# Mutations in an antibody Fv against Trypanozoon Protein yippee-like

Target, Protein yippee-like from Trypanozoon (residues unprefixed): MVQRIRVLHCGVDSYGCGHCGAYFCDKSDVISRNFNGKFGKAYLVSRCFNFYFGPAEEKELMTGKHIVRDAFCSNCDSYFGWTYDFAYEDKERYKVSRFVVERQLLQAIAAGPAAGS

Starting Fv (heavy chain H: and light chain L:, each numbered sequentially): VH: DVQLQESGPSLVKPSQTLSLTCSVTGDSIDDDQWSWIRKFPGNRLEYMGYVDDSGQTGYNPSLKSRISITRDTSKNQYYLDLNSVTTEDTATYYCANGIFAYWGQGTLVTVSA VL: DIVLTQSPATLSVTPGNSVSLSCRASQSVRTFLHWYQQKSHESPRLLIKFALLRESGIPSRFSGSGSGTDFTLSINSVETEDFGMYFCQQLHDDPYTFGGGTKLEIK

Predicted starting complex, target first:
């Protein structure tokens, strides 16, 4: 198991690991909500923290061939999504180095009681 | 915390359509999906299919010609229709969320003349 | 479809002893395997997700192990409330499939 302790982010609405609550990304990091995972809707996000990758696999997807890796929470080892290492079709390369996070495997973390006052 | 409850008839005649409702209450997460699973006499479980918030469905191929799963998001209700039933469709029917963490109590449906 | 074979079909145990329940997949499901308990007249209860992770509220005497094709659910020091049916489910490929179950009963 590879674990890393990362700086926690607070003060903005975010998503964390559904199992243990480790911070993954801000809600503003979501690029698209029009993805599908194994357990429901999934979100393409521009960056993620507190994770590690599984082995790279070549997969034939509806949008063409890709190289992908599963993503796991570094704190509790829960699967939560995947990343694109490579897209063979040029029009799909906007996904590369980005994350697809499974909404059902996240918990929403509200910004603290910062009422703006 | 999410609560699911199945409702519908307990007895259906062969060749009719089995229609069930899953009612969802409590604090559901965004963009979930809602699945139907059934348990036959003899403890065999079968995944039937799902519907999500956008209306997308996925069905077990063994049922694809007979099954329809739909939703009414204003009522937070999800519906199973299984056409042309036979006695082999007698089972306890459950609804569950996408990761199968929340299940309804189940409803026994008997298909008998 | 991926077939999950659970063994034994029935396991008789004296409370206080430990047991292991087996689930074997017809092809690799990686870690995409859940374990459930179901008591008479109740809904399935998720125990272990993704082969290894204990669901919130599940007692620590339950644990899961394995990956690929061979998986084990372990119950350390079985309590009387643990008797019932246990099912595994793969979530690797559509359609998701369940094992035939293991009945855990008092010896």
């Amino acid at each position: 198991m590879v674990q890393r302790i990362r700086v926690l982010h607070c003060g903005v609405d975010s998503y964390g690991c559904g199992h243990c609550g480790a911070y993954f990304c801000d809600k503003s990091d979501v690029i698209s909500r029009n993805f599908n995972g194994k357990f429901g809707k999934a979100y393409l996000v521009s960056r993620c923290f507190n994770f590690y990758f599984g082995p790279a696999e070549e997969k034939e997807l509806m949008t063409g061939k890709h190289i992908v890796r599963d993503a796991f929470c570094s704190n509790c080892d829960s699967y939560f999504g995947w990343t694109y290492d490579f897209a063979y079709e040029d029009k799909e390369r906007y996904k590369v180095s980005r994350f697809v996070v499974e909404r059902q495997l996240l918990q929403a973390i509200a910004a603290g009681p910062a009422a703006g006052s | 915390d999410v609560q699911l409850q199945e409702s519908g008839p307990s007895l259906v005649k062969p060749s009719q359509t089995l229609s069930l409702t899953c009612s969802v209450t409590g604090d559901s997460i965004d963009d979930d999906q809602w699945s139907w699973i059934r348990k036959f006499p003899g403890n065999r479980l079968e995944y039937m299919g799902y519907v999500d918030d956008s209306g997308q469905t996925g069905y077990n191929p063994s049922l694809k010609s007979r099954i329809s799963i739909t939703r009414d998001t204003s009522k937070n209700q999800y519906y199973l229709d299984l056409n042309s039933v036979t006695t082999e469709d007698t089972a306890t029917y459950y609804c569950a969320n996408g990761i199968f963490a929340y299940w309804g109590q189940g409803t026994l449906v008997t298909v008998s003349a | 479809d991926i077939v999950l074979t659970q063994s034994p079909a029935t396991l008789s145990v004296t409370p206080g002893n430990s047991v292991s329940l087996s689930c074997r997949a017809s092809q690799s499901v990686r870690t995409f395997l859940h374990w459930y308990q179901q008591k008479s007249h109740e809904s399935p209860r998720l125990l272990i997700k993704f082969a290894l992770l204990r669901e919130s509220g599940i007692p620590s005497r339950f644990s899961g192990s394995g990956s690929g094709t061979d998986f084990t659910l372990s119950i350390n020091s079985v309590e009387t409330e643990d008797f019932g049916m246990y099912f595994c489910q793969q979530l690797h490929d559509d359609p998701y499939t369940f094992g035939g179950g293991t009945k855990l009963e008092i010896k």

All structures and outcomes here are computational predictions, untested by experiment.

## H:D31G + L:L53G

The H:D31G + L:L53G variant, modelled with the target, appears to be a far weaker binder than its parent, the starting Fv. In the parent, H:Asp31 in CDR-H1 rests against Lys41, hydrogen-bonds to Tyr43 and makes a backbone hydrogen bond with Gln104, while L:Leu53 in CDR-L2 lies against Ser78. The variant cannot be placed reliably. Glycine removes both side chains and may loosen both loops.

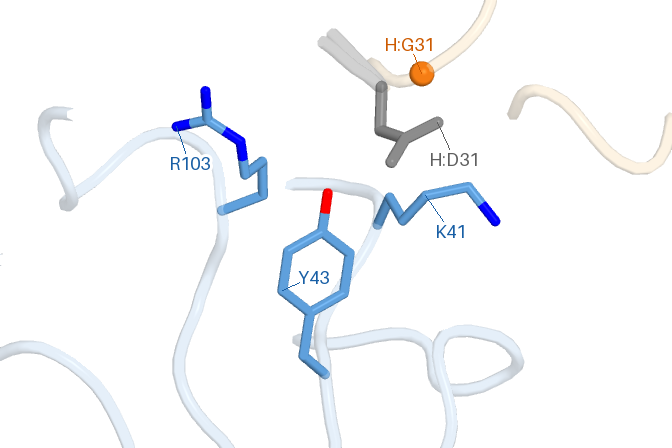
H:D31G near Lys41, Tyr43 and Arg103, with the old side chain gray, the new residue orange and target residues blue. Here and below, any dashes link polar atoms that lie close in one sampled model; the discussion ignores those that don't recur across predictions.

## H:D30G + H:G98R

With H:D30G + H:G98R, predicted affinity is greatly diminished. In the parent, H:Asp30 in CDR-H1 only grazes Arg103 and Gln104, and H:Gly98 in CDR-H3 just reaches Phe39. No dependable binding mode emerges for the variant. Arginine may be too large for the space beside Phe39, although its effect is not isolated.

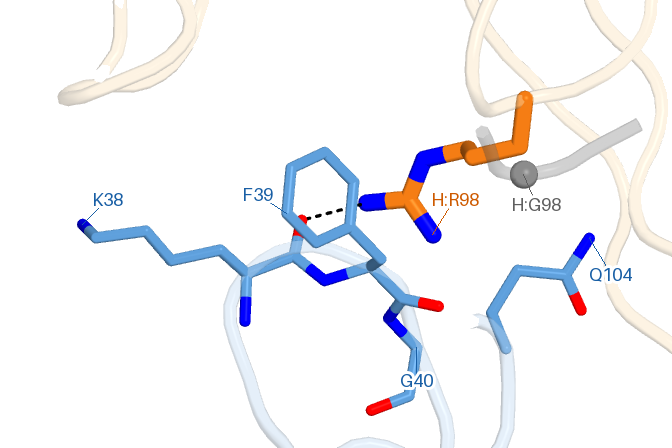
H:G98R beside target Lys38, Phe39, Gly40 and Gln104.

## H:D53H + L:H92K

Carrying H:D53H + L:H92K, the Fv is predicted to bind more readily. H:Asp53 in CDR-H2 has no stable contact, whereas histidine lies against Asn36, Gly40 and Lys41 and hydrogen-bonds to Asn36 and the Lys41 backbone. A largely neutral ring that both packs and hydrogen-bonds plausibly suits this polar loop. In CDR-L3, L:Lys92 keeps the backbone hydrogen bond with Lys38.

Elsewhere, H:Asp31 trades packing for a salt bridge with Lys41, H:Gln33 gains a bond to the Lys38 backbone, and H:Ile29 leaves Arg103 and Gln104. This variant becomes the parent.

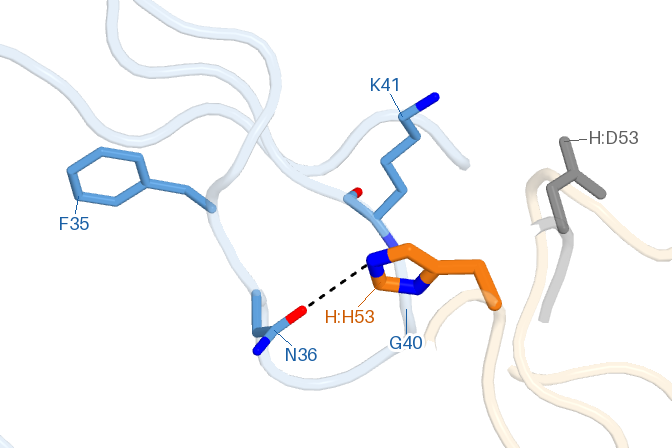
H:D53H with target Phe35, Asn36, Gly40 and Lys41.

## H:S54E + L:L53Y

H:S54E + L:L53Y amounts to a large loss in predicted binding. The parent's H:Ser54 in CDR-H2 brushes Asn36, and L:Leu53 sits against His19 and Ser78. The variant has no trustworthy placement, so the cause is uncertain: tyrosine may be too bulky for the leucine site, or the added negative charge may be unfavorable.

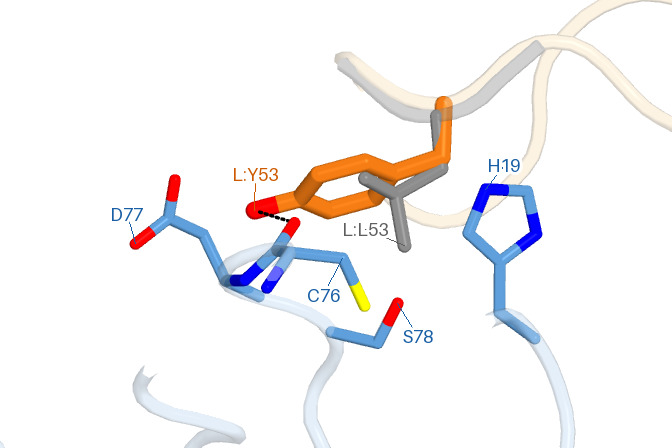
L:L53Y near target His19, Cys76, Asp77 and Ser78.

## H:D31S + H:G98D

The H:D31S + H:G98D variant is expected to bind far worse, and it docks differently. The parent's H:Asp31 forms a salt bridge with Lys41 and a backbone bond with Gln104; serine instead hydrogen-bonds to Lys27. H:Asp98 exchanges glycine's marginal Phe39 contact for a salt bridge with Arg103 and a backbone bond with Gln104. These new interactions apparently do not compensate for the original arrangement.

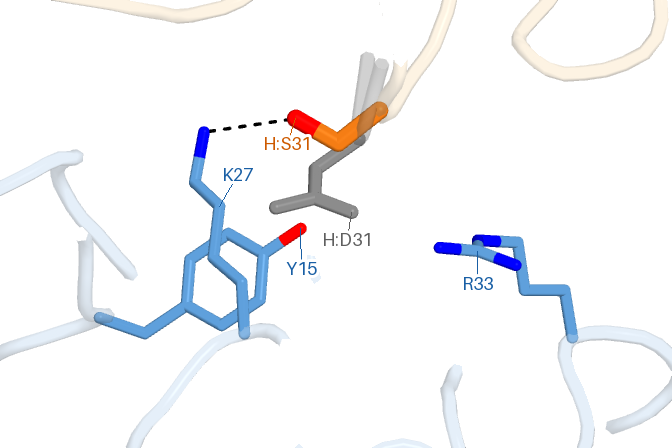
H:D31S near target Tyr15, Lys27 and Arg33, with the parent superposed on the new pose.

## H:Q33W + L:R30A

In the model, H:Q33W + L:R30A appears to make a much weaker binder. The parent's H:Gln33 in CDR-H1 bonds to the Lys38 backbone and rests on Phe39. L:Arg30 in CDR-L1 forms salt bridges with Glu57 and Asp70, despite the nearby positive Lys59. The variant finds no reliable pose, perhaps because tryptophan cannot reproduce the amide's bond and alanine cannot pair with the acids.

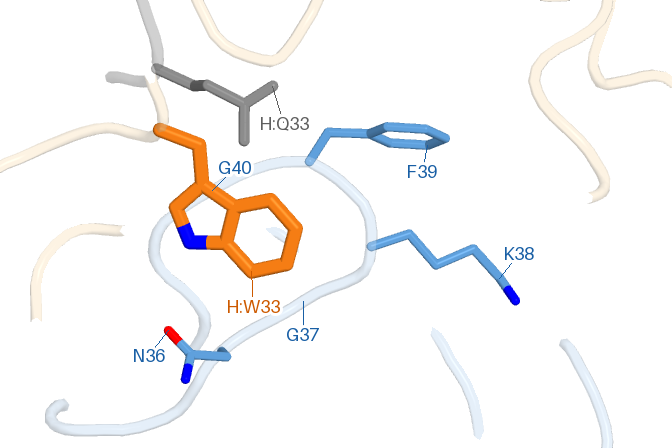
H:Q33W beside the target segment from Asn36 to Gly40.

## H:Q33W + H:G98R

Predicted affinity falls sharply with H:Q33W + H:G98R. Both parent residues border Phe39, and H:Gln33 also bonds to the Lys38 backbone. Again the complex cannot be modelled with confidence. Two large side chains may crowd the same target loop, but neither is tested alone.

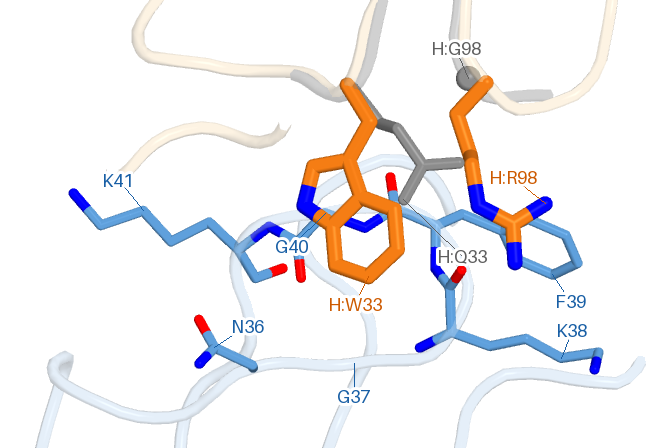
H:Q33W + H:G98R superposed on the parent's pose, with target residues Asn36 to Lys41.

## H:D52N + L:L52K

With H:D52N + L:L52K, the Fv is computed to bind more readily. In CDR-H2, aspartate's glancing contact with Asn36 becomes a hydrogen bond from H:Asn52. In CDR-L2, L:Leu52 has no consistent partner, whereas lysine lies against Asp77 and forms a salt bridge. Pairing amide with amide and base with acid could each contribute.

H:Asp30 gains a backbone bond with Lys41 and H:Gln33 now meets Gly40, while H:His53 loses its Gly40 contact and its bond to the Lys41 backbone. Both mutations pass into the new parent.

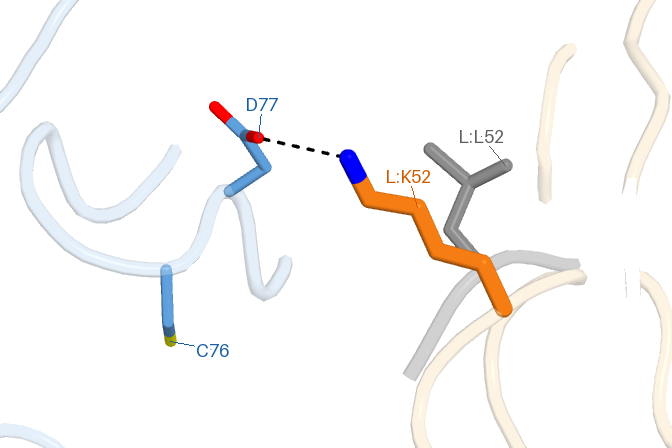
L:L52K with target Cys76 and Asp77.

## H:H53N + L:K92R

H:H53N + L:K92R is about neutral for predicted binding. Like histidine, H:Asn53 bonds to Asn36 and the Phe35 backbone; it adds a bond to the Lys41 backbone but no longer packs against Asn36. L:Arg92 preserves the Lys38 backbone bond and the Glu57 salt bridge that lysine makes in this parent. The contacts of H:Asp30 with Lys41 and H:Gln33 with Gly40 lapse. Similar chemistry seems tolerated at both sites, and the parent is kept.

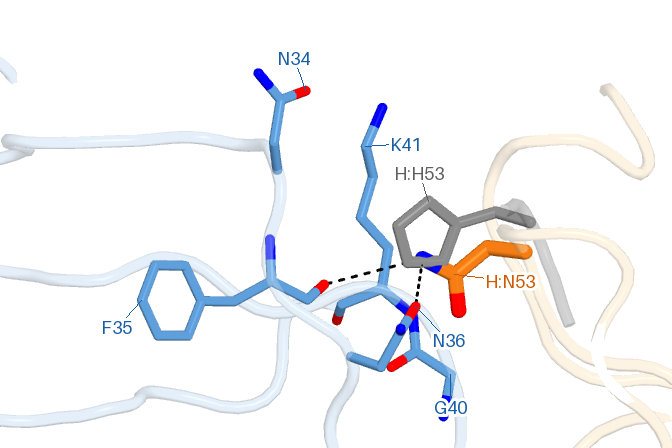
H:H53N among target Asn34, Phe35, Asn36, Gly40 and Lys41.

## H:S54T + L:L91Y

The H:S54T + L:L91Y variant is predicted to bind much worse. H:Thr54, like serine, only skims Asn36. In CDR-L3, L:Tyr91 retains leucine's packing against Phe39 and its backbone bond with Lys38. These unchanged contacts do not explain the loss.

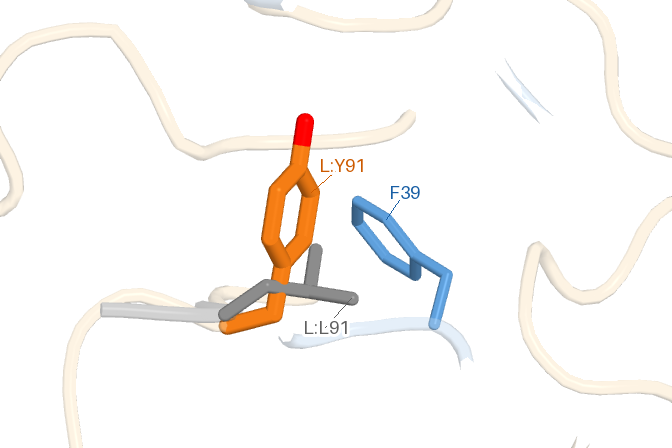
L:L91Y beside target Phe39.

## H:D32F + L:F50V

As modelled, H:D32F + L:F50V seems to give a far weaker binder. In CDR-H1, H:Phe32 lies against Gln104 as aspartate does. In CDR-L2, however, L:Phe50 contacts Phe39, Tyr79 and Leu105, whereas valine scarcely reaches Tyr79. Uncovering this hydrophobic patch is a likely cause, though the backbone bonds of H:Asp30 to Lys41 and H:Asp31 to Gln104 also disappear.

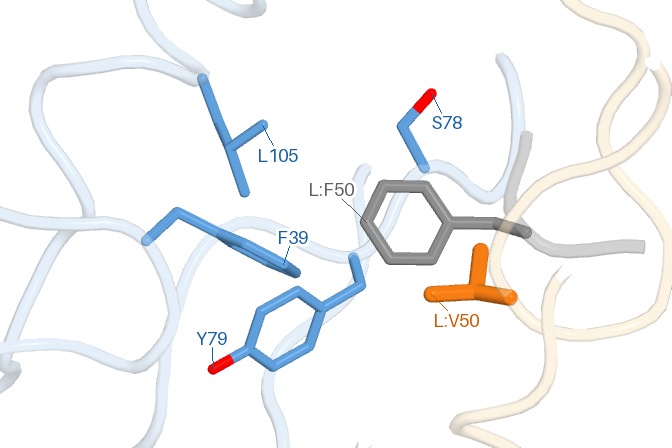
L:F50V with target Phe39, Ser78, Tyr79 and Leu105.

## L:F32S + L:L91Y

Computed affinity is far below the parent's with L:F32S + L:L91Y. The L:Phe32 ring in CDR-L1 rests against Lys38, Asp70 and Tyr79, while serine only grazes Lys38. L:Tyr91 packs against Lys38 and Phe39, but both it and L:Lys92 lack the parent's backbone bonds with Lys38. Those bonds survive in the earlier L:L91Y variant, suggesting that the L:Phe32 ring helps to position Lys38.

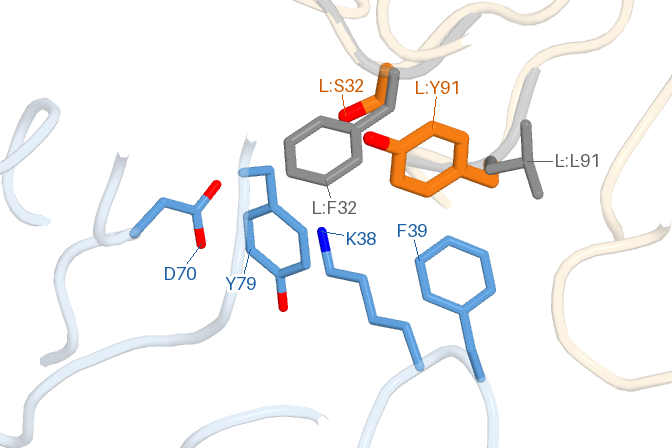
L:F32S + L:L91Y with target Lys38, Phe39, Asp70 and Tyr79.

## H:S54G + H:G98N

Bearing H:S54G + H:G98N, the Fv is expected to bind less readily. H:Gly54 gives up serine's faint Asn36 contact, and H:Asn98 merely brushes Lys38 and Phe39. Framework L:Lys49 gains contact with His19, but H:Asp30 and H:Asp31 lose their backbone bonds, and H:His53 stops packing against Asn36. The cost may therefore arise indirectly, through shifts in the heavy-chain loops.

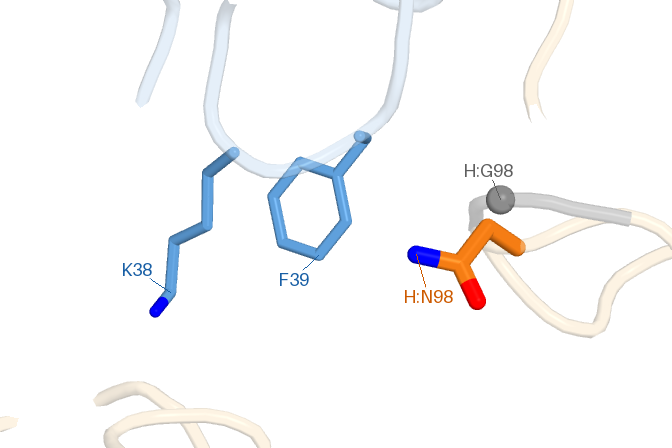
H:G98N near target Lys38 and Phe39.

## H:S54R + H:G98D

H:S54R + H:G98D counts as a major setback for predicted binding. Where serine grazes Asn36, H:Arg54 reaches Asn34 and bonds to its backbone. H:Asp98 makes only slight contact with Lys38 and Phe39. H:His53 regains its Lys41 backbone bond and L:Lys49 meets His19, yet H:Asp30 and H:Asp31 again lose their backbone bonds. An unpaired carboxylate beside Phe39 may outweigh the gains.

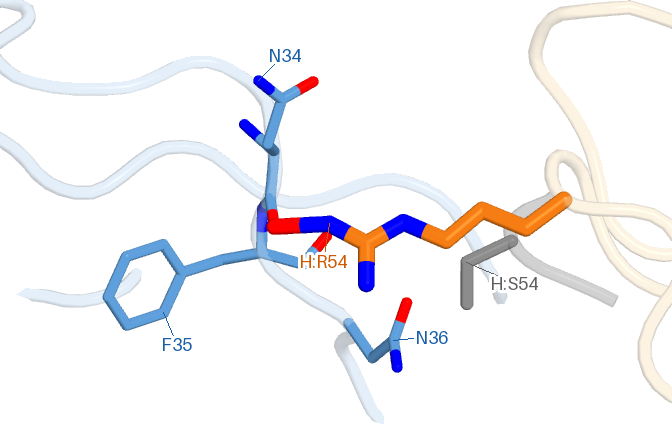
H:S54R with target Asn34, Phe35 and Asn36.

## H:Q33E + H:N52Y

The H:Q33E + H:N52Y variant is computed to bind far worse. In the parent, H:Gln33 bonds to the Lys38 backbone and lies against Phe39 and Gly40, while H:Asn52 bonds to Asn36. The variant's placement is unresolved. Either mutation could be responsible, since charged glutamate lacks glutamine's hydrogen-bond donor and tyrosine needs much more room than asparagine.

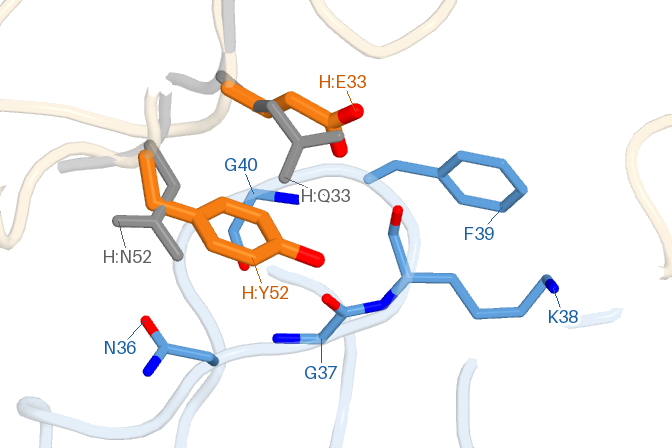
H:Q33E + H:N52Y superposed on the parent's pose, with target residues Asn36 to Gly40.

## H:D52N + H:D53H + L:L52K + L:H92K

The best design carries these four mutations. It is predicted to bind far better than the starting Fv, and its interface is modelled with moderate confidence.

Final sequence: VH: DVQLQESGPSLVKPSQTLSLTCSVTGDSIDDDQWSWIRKFPGNRLEYMGYVNHSGQTGYNPSLKSRISITRDTSKNQYYLDLNSVTTEDTATYYCANGIFAYWGQGTLVTVSA VL: DIVLTQSPATLSVTPGNSVSLSCRASQSVRTFLHWYQQKSHESPRLLIKFAKLRESGIPSRFSGSGSGTDFTLSINSVETEDFGMYFCQQLKDDPYTFGGGTKLEIK

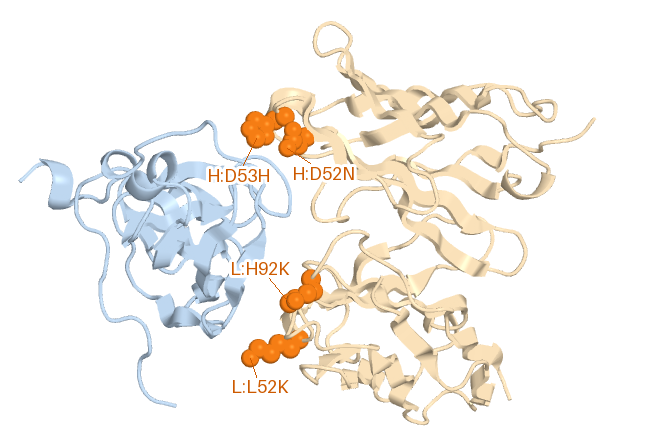
The final complex, with the target pale blue, the Fv pale orange and the mutated side chains as orange spheres.

The predictions favor a binder that hydrogen-bonds along the target loop from Phe35 to Lys41. Neutral polar side chains suit it: H:Gln33, H:Asn52, H:Gln56, and histidine or asparagine at H:53. H:Asp31 pairs with Lys41, while L:Tyr96 and backbone bonds at L:Leu91 and L:Lys92 hold Lys38. The hydrophobic surface around Phe39, Tyr79 and Leu105 favors the rings of L:Phe32 and L:Phe50, supported by L:Leu91 and H:Ile99. The acidic residues favor positive partners: L:Arg30 for Glu57 and Asp70, L:Lys52 for Asp77, and lysine or arginine at L:92 for Glu57.

The predictions disfavor shrinking the two phenylalanines, replacing H:Asp31, H:Gln33 or L:Leu53, placing tyrosine at L:91, and putting a polar or charged side chain in place of H:Gly98. No variant altering H:Ser54 improves on its parent. Because every mutation is tested in a pair, these preferences for individual positions remain inferences.